User: A phenylalanine sits on a helix of this target, close to glutamates and a short strand. The target is a YozE SAM-like domain-containing protein from Lactobacillaceae, possibly just one domain of it, and the binder is an antibody Fv.

Target: MEFDSVREAMEFLISYNESPRENMKVDGHEPSFEDLQEANREALYSACDLLGMSDLYLHLDEQTA

Starting Fv: VH: EVQLQQSGAELVKPGASVKLSCKASGYTSSSKWLHWVKQRPGQGLEWIGLIYTSPSIEYYNEKFKTRATLTVDKSSSTAYMQLSSLTSEDSAVYYCARKEYIGDYFTVLVWGTGTTVTVSS VL: QIVLTQSPALMAASPGEKVTITCSVSSSDSNNYVHWYQQKSETSPKPWIYGTSNLVSGVPIRFSGSGSGTSYSLTISSLEAEDAATYYCQQSYGPTLTFGGGTKLEIK

Backbone model:
Amino acid sequence: MEFDSVREAMEFLISYNESPRENMKVDGHEPSFEDLQEANREALYSACDLLGMSDLYLHLDEQTA
Amino acid sequence: EVQLQQSGAELVKPGASVKLSCKASGYTSSSKWLHWVKQRPGQGLEWIGLIYTSPSIEYYNEKFKTRATLTVDKSSSTAYMQLSSLTSEDSAVYYCARKEYIGDYFTVLVWGTGTTVTVSS
Amino acid sequence: QIVLTQSPALMAASPGEKVTITCSVSSSDSNNYVHWYQQKSETSPKPWIYGTSNLVSGVPIRFSGSGSGTSYSLTISSLEAEDAATYYCQQSYGPTLTFGGGTKLEIK
Repeated sequence: MEFDSVREAMEFLISYNESPRENMKVDGHEPSFEDLQEANREALYSACDLLGMSDLYLHLDEQTA
Repeated sequence: EVQLQQSGAELVKPGASVKLSCKASGYTSSSKWLHWVKQRPGQGLEWIGLIYTSPSIEYYNEKFKTRATLTVDKSSSTAYMQLSSLTSEDSAVYYCARKEYIGDYFTVLVWGTGTTVTVSS
Repeated sequence: QIVLTQSPALMAASPGEKVTITCSVSSSDSNNYVHWYQQKSETSPKPWIYGTSNLVSGVPIRFSGSGSGTSYSLTISSLEAEDAATYYCQQSYGPTLTFGGGTKLEIK
């Protein structure tokens, strides 16, 4: 998933994490723990990309100098 | 300014299902947040749910979560709400509404044209 | 659950009168502002006042909004015939929308 702005990503994350699980569906199904985790992860990665912080999740533990 | 065009009036029997559509028309801005709201004749506004269109994540009012299904067809940019097991209590106007940013910090709802559903025996 | 209670549910007033409509928010955690929508007969609601006190573009300056915490109001300083409508206050919490029950304003 990709967002057009950091604001959009943050709004998604806030709404997603403020909603009771029992009132949510992912692709029409009850969300699994993995579904919830994946949505959070993808939104965070997209926000990191927009902020120029992709190193936080790419795990580029330096192989160089 | 975007307008949300909704499907035409529906006359249905108790126990049936109805599928309503909502499509942005005219001059549009991208919006991924689409709410659905019910209004019975002479009554107030009742939130049904919200679909976030990319990815497809749906949030429901507990009252509707077993009977309402929100979907989006990305290829046609059309959102749908299906409501099943209809009773006379479901006779209402159904609106889609999307968030629009206004000022620096706020969003407001911009409402579609509404679809009247009449459930009669 | 956040509940918005509007008062009065129905009122009638004469042109030129000052009109005040109230919106009370339950003591639950909520945003510290409301939005107001105007709905005329057989039409969709329209944004009217946002963030408690900001007029949507094109809204006459005789309208104002105020309040904070759990108490909010919409005021028309001098009622005009075109103001006959139902007014709704609204708040959001996450994905959830909550509306007041509405105030139907009629012209005497």

How do they fit together?

Reply: All structures and binding outcomes here are computed predictions, and none has been measured. Numbering runs sequentially along each chain, with binder residues marked heavy or light.

The phenylalanine is target Phe12, met by heavy Trp33, Tyr52 and Ile57. Heavy Lys32 and Lys99 form salt bridges with target Glu8 and Glu11, respectively. Heavy CDR-H2 and the adjoining framework pair backbone to backbone with the target from Asn23 to Asp27, while light CDR-L3 reaches target Ser15, Glu18 and Ser19. Each candidate is compared with the reference, the best design so far.

User: What does heavy Tyr52Asn do?

Reply: It is predicted to weaken binding. The CDR-H2 tyrosine rests against target Phe12, and with asparagine no reliable pose emerges. A small polar amide is probably a poor partner for that nonpolar ring.

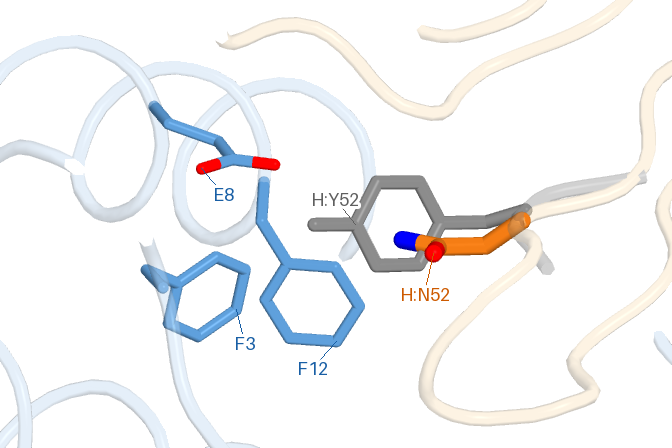
Heavy Tyr52Asn near target Phe3, Glu8 and Phe12, with the old side chain gray, the new one orange and target residues blue. Dashes in these pictures mark polar contacts in a single prediction; the text goes by what most predictions agree on, which may be fewer bonds.

User: And heavy Tyr101Arg?

Reply: Predicted affinity falls. This CDR-H3 tyrosine hydrogen-bonds to target Glu11. Arginine could in principle pair with that glutamate, but its placement is uncertain. Losing the aromatic ring, or bringing positive charge near target Arg7, may be the cost.

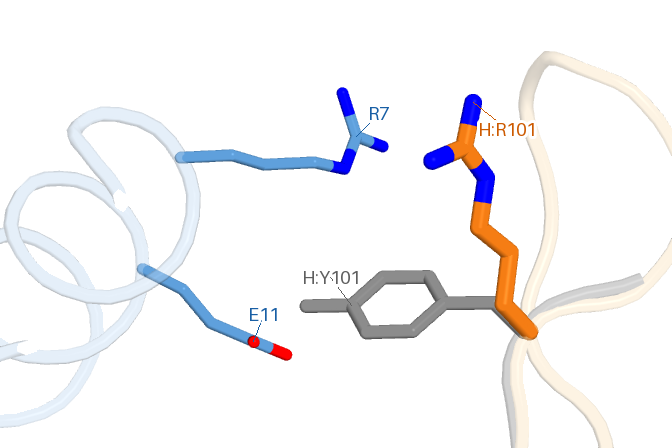
Heavy Tyr101Arg laid onto the earlier design's pose, beside target Arg7 and Glu11.

User: What about light Pro95Arg?

Reply: The modelled interface deteriorates. The CDR-L3 proline lies against target Ser15 and Ser19, and the arginine version has no dependable binding mode. A long, charged side chain may not fit so close to the helix.

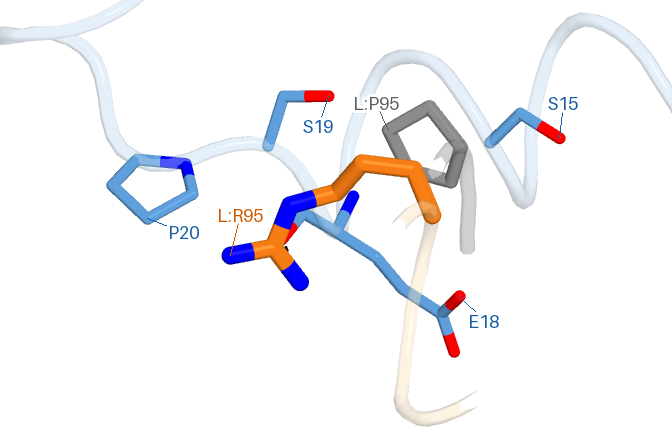
Light Pro95Arg with target Ser15, Glu18, Ser19 and Pro20.

User: How does heavy Trp33Tyr + heavy Tyr52Val + heavy Glu58Trp + light Gly94Leu fare?

Reply: Predicted affinity falls sharply. In the reference, heavy Trp33 and Tyr52 cover target Phe12, heavy Glu58 binds target Lys25 and Gly28, and the light Gly94 backbone bonds to target Glu18. The candidate cannot be placed with confidence, and no single change can be blamed.

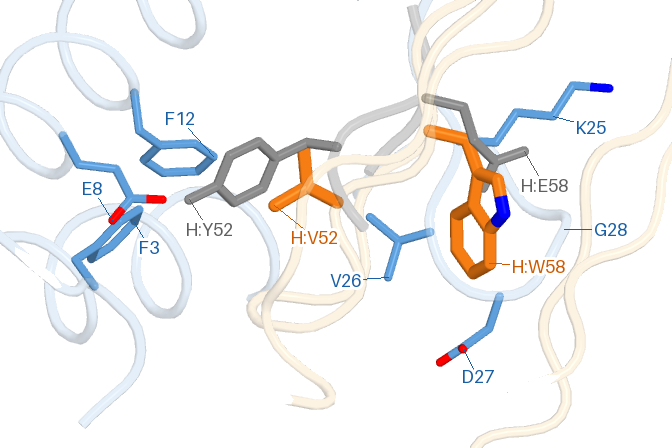
Heavy Glu58Trp and Tyr52Val near target Phe12, Lys25 and Gly28.

User: What happens with heavy Glu58Gly?

Reply: Predicted affinity holds about level. Glycine gives up the packing against target Lys25 and the bond to the target Gly28 backbone, but keeps the backbone pairing with Lys25. Heavy Lys65 and Ala68 add backbone bonds to that same lysine, and heavy Pro55 meets target Ala39. The main chain seems to matter more here than the carboxylate.

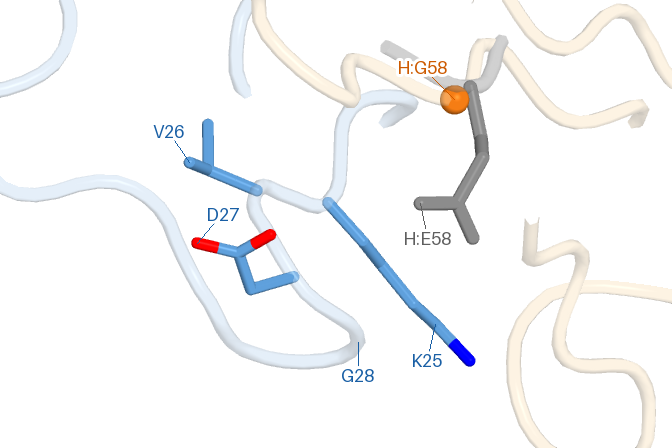
Heavy Glu58Gly alongside target Lys25, Val26, Asp27 and Gly28.

User: And heavy Tyr105Ile?

Reply: The modelled interface is essentially unchanged. The CDR-H3 tyrosine only grazes target Arg7, whereas isoleucine packs against it. The closer contact brings no clear gain, so the starting design remains the reference.

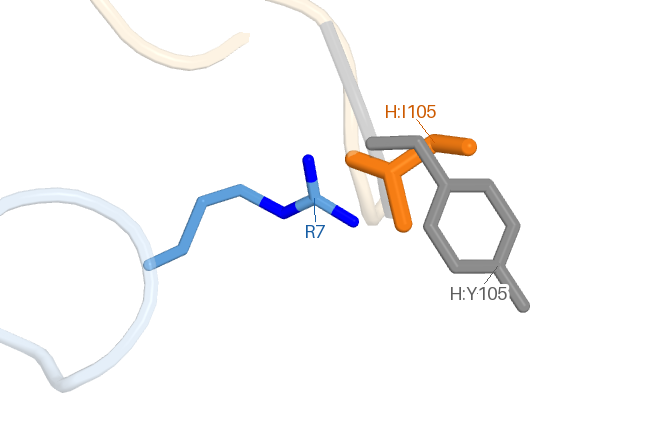
Heavy Tyr105Ile beside target Arg7, with the old binder laid onto the new pose.

User: Next, heavy Ile57Val + heavy Lys99Glu + heavy Tyr101Phe + light Tyr93Phe?

Reply: Predicted binding stays much the same. Heavy Val57 still contacts target Phe12 and Tyr16. Heavy positions 99 and 101 lose their salt bridge and hydrogen bond to target Glu11, light Phe93 only brushes target Glu18, and light Pro95 loses its packing on target Ser19. Heavy Lys65 gains a bond to target Asn23. The Glu11 bonds appear dispensable in this combination, which is not carried forward.

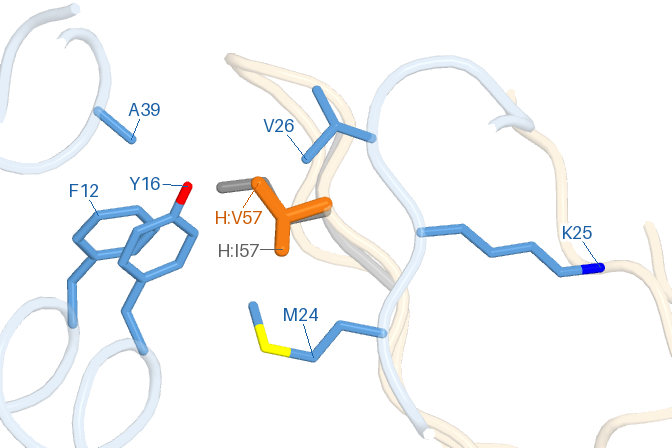
Heavy Ile57Val among target Phe12, Tyr16, Met24 and Val26.

User: What comes of heavy Trp33Lys + heavy Tyr52Leu + heavy Ile57Tyr + heavy Asp104Trp?

Reply: The modelled interface deteriorates badly. Heavy positions 33, 52 and 57 all border target Phe12 in the reference, while heavy Asp104 skims target Arg7. No trustworthy pose remains. Adding charge and reshaping the packing around the phenylalanine may be too much, though the individual effects cannot be separated.

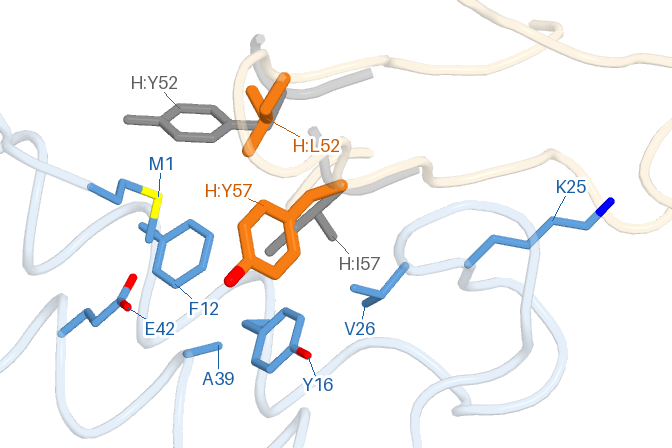
Heavy Ile57Tyr and Tyr52Leu near target Phe12, Tyr16 and Val26.

User: And heavy Ile57Lys by itself?

Reply: It is predicted to weaken binding greatly. Isoleucine nestles against target Phe12 and Tyr16, and with lysine the complex has no convincing arrangement. Burying a charge among those rings is probably costly, whereas valine, tolerated in the earlier combination, keeps the spot nonpolar.

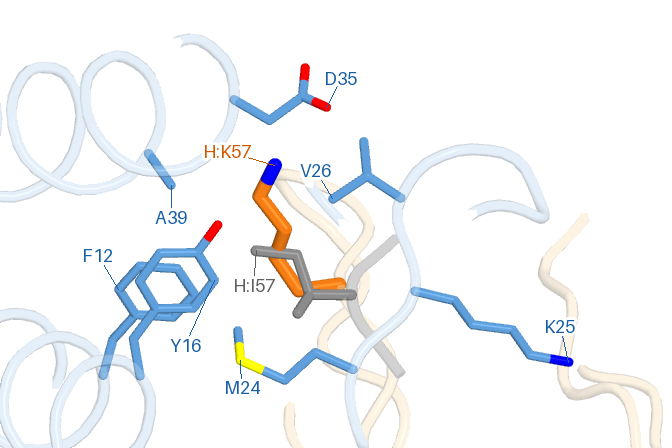
Heavy Ile57Lys with target Phe12, Tyr16, Met24 and Val26.

User: How about heavy Glu58Thr?

Reply: Predicted affinity drops steeply. Glutamate's contacts with target Lys25 and Gly28 give way to an unresolved pose. Since glycine is tolerated, losing the carboxylate cannot be the whole reason. Threonine's branch next to the backbone might disturb the local fit, but the contacts do not settle it.

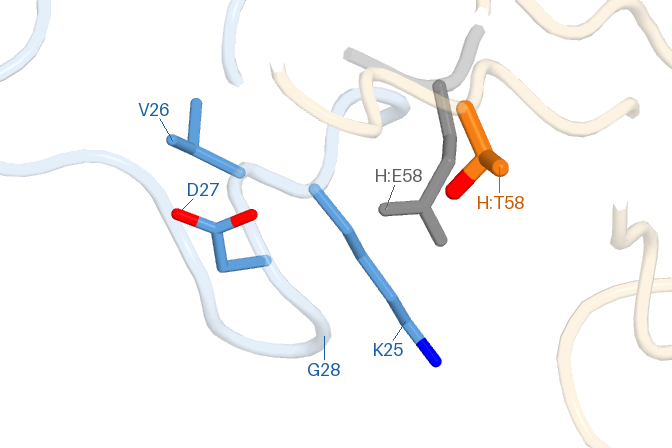
Heavy Glu58Thr next to target Lys25, Val26, Asp27 and Gly28.

User: What does heavy Ser56Asn do?

Reply: The modelled interface improves, and this candidate becomes the reference. Serine and asparagine make the same backbone hydrogen bond with target Asp27, so the contacts do not explain the gain. Asparagine often suits turns and may favor this CDR-H2 shape.

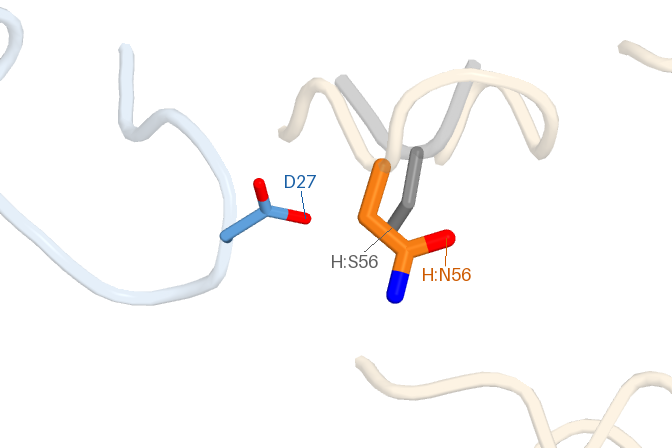
Heavy Ser56Asn beside target Asp27.

User: On that background, heavy Ile57Val + heavy Glu58Asn + heavy Asp104Asn + heavy Thr107Gly?

Reply: Together they are predicted to weaken binding. Heavy Val57 keeps target Tyr16 but loses Phe12, and heavy Asn58 retains only the backbone pairing with target Lys25. Heavy Asn104 stays marginal at target Arg7, and heavy Gly107 gives up a faint contact with target Glu11.

Elsewhere, heavy Tyr101 gains packing on target Glu8, but heavy Lys32 loses its salt bridge there, and heavy Trp33 and light Pro95 lose packing on target Ser15 and Ser19, respectively. Thinner packing overall may be responsible, with no one change isolated.

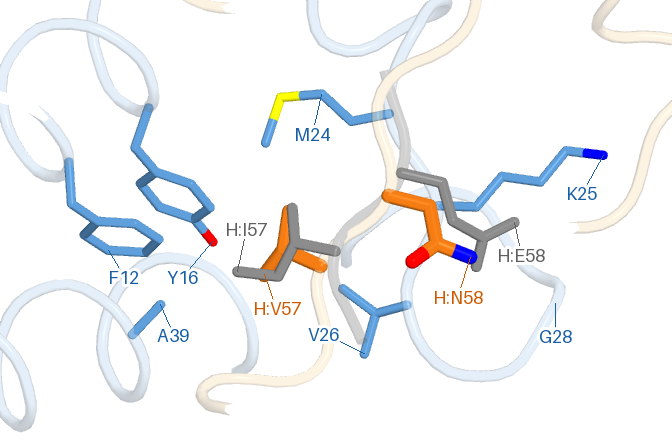
Heavy Ile57Val and Glu58Asn with target Phe12, Tyr16, Lys25 and Gly28.

User: What about heavy Tyr52Val alone?

Reply: Predicted affinity rises, so it joins heavy Asn56 in the reference. Tyrosine touches target Phe3 and Phe12, and valine keeps just Phe12. Heavy Pro55 picks up target Phe3, and heavy Trp33 now packs against and hydrogen-bonds to target Glu8. The heavy Lys32 salt bridge goes, as does the packing of heavy Trp33 and light Pro95 on the target serines.

A compact side chain may let its neighbors settle while staying nonpolar, unlike asparagine. This change also appears in an earlier group that scores poorly, which shows how companions can mask a useful change.

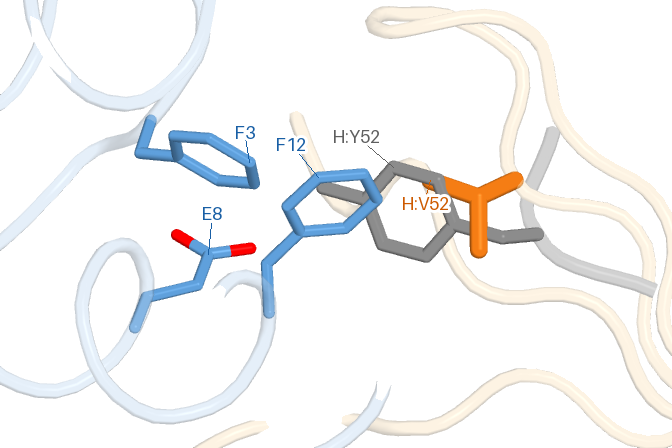
Heavy Tyr52Val near target Phe3, Glu8 and Phe12.

User: And heavy Lys32Gly?

Reply: The modelled interface deteriorates. This CDR-H1 lysine lies along target Glu2 and hydrogen-bonds to its backbone, while glycine makes no lasting contact. Heavy Trp33 also loses its hold on target Glu8, suggesting that the lysine helps position its neighbor.

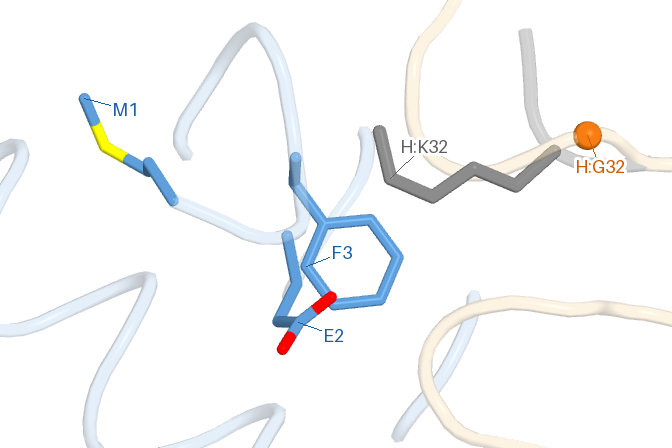
Heavy Lys32Gly by target Met1, Glu2 and Phe3.

User: How does heavy Pro55Met fare?

Reply: Predicted affinity falls. Both side chains contact target Phe12, Ala39 and Glu42, but methionine trades target Phe3 for Met1. Heavy Lys32 gains a salt bridge to target Asp4, heavy Asn56 regains backbone pairing with target Asp27, and heavy Glu58 no longer sits near that like charge. Against this, heavy Ile57 loses target Met24, and heavy Lys65 loses its backbone bond to target Lys25. These mixed shifts give no clear explanation, though proline's rigidity may help shape CDR-H2.

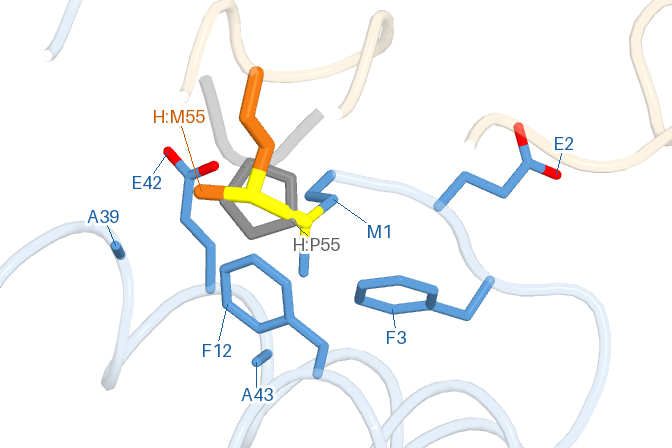
Heavy Pro55Met with target Met1, Phe3, Phe12, Ala39 and Glu42.

User: What about heavy Ser31Lys + light Val56Phe + light Gly94Ser + light Pro95Ala?

Reply: This set is predicted to strengthen binding and becomes the reference. Light Gly94 only skims target Ser15, whereas serine hydrogen-bonds to target Glu18. Light Ala95, like proline, lightly touches target Ser15 and Ser19. Heavy position 31 and light position 56 make no stable target contact before or after.

Heavy Asn56 gains packing and backbone bonds at target Asp27, while heavy Ser30 loses its bond to target Asp4 and heavy Pro55 leaves target Phe3 and Phe12. The new serine bond is a plausible contributor, but the credit belongs to the group.

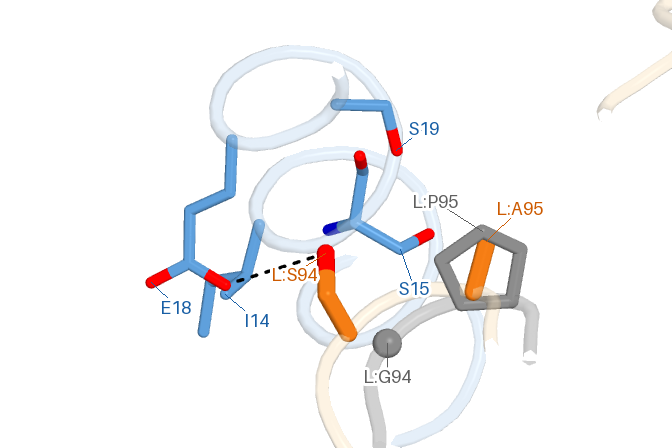
Light Gly94Ser and Pro95Ala beside target Ile14, Ser15, Glu18 and Ser19.

User: Which design comes out best overall?

Reply: The one carrying heavy Ser31Lys + heavy Tyr52Val + heavy Ser56Asn + light Val56Phe + light Gly94Ser + light Pro95Ala. Its predicted binding is far stronger than the start's, and its interface is modelled with confidence.

Final Fv: VH: EVQLQQSGAELVKPGASVKLSCKASGYTSSKKWLHWVKQRPGQGLEWIGLIVTSPNIEYYNEKFKTRATLTVDKSSSTAYMQLSSLTSEDSAVYYCARKEYIGDYFTVLVWGTGTTVTVSS VL: QIVLTQSPALMAASPGEKVTITCSVSSSDSNNYVHWYQQKSETSPKPWIYGTSNLFSGVPIRFSGSGSGTSYSLTISSLEAEDAATYYCQQSYSATLTFGGGTKLEIK

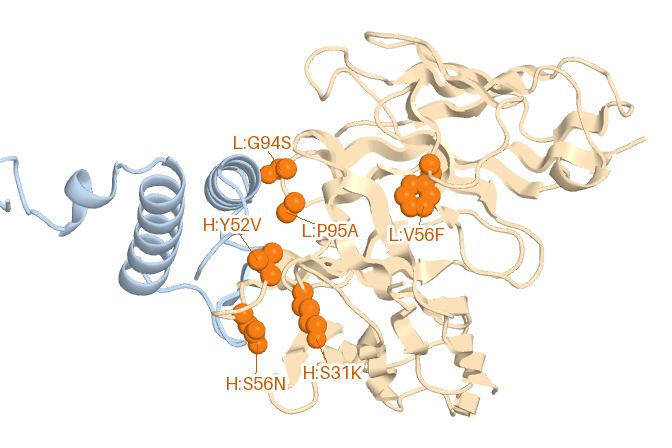
The whole final complex, with the target pale blue, the binder pale orange and side chains that differ from the start as orange spheres.

User: So what does this target want from a binder?

Reply: The predictions favor nonpolar packing around target Phe12 and Tyr16: compact valine at heavy 52 and isoleucine at heavy 57, flanked by heavy Trp33 and Tyr59, although those two are never changed alone. They also favor backbone pairing along the target from Asn23 to Asp27, through heavy Tyr60, Glu58 and Asn56, with proline kept at heavy 55.

Around that core, the preferred model has heavy Lys32 reaching the target Glu2 backbone, an aromatic residue at heavy 101, and small residues at light 94 and 95, with serine bonding to target Glu18. The bonds to target Glu11 and the side chain at heavy 105 look more negotiable.

The predictions argue against asparagine at heavy 52, lysine at heavy 57, threonine at heavy 58, glycine at heavy 32 and methionine at heavy 55. Arginine at heavy 101 or light 95 is also disfavored, even with target glutamates nearby.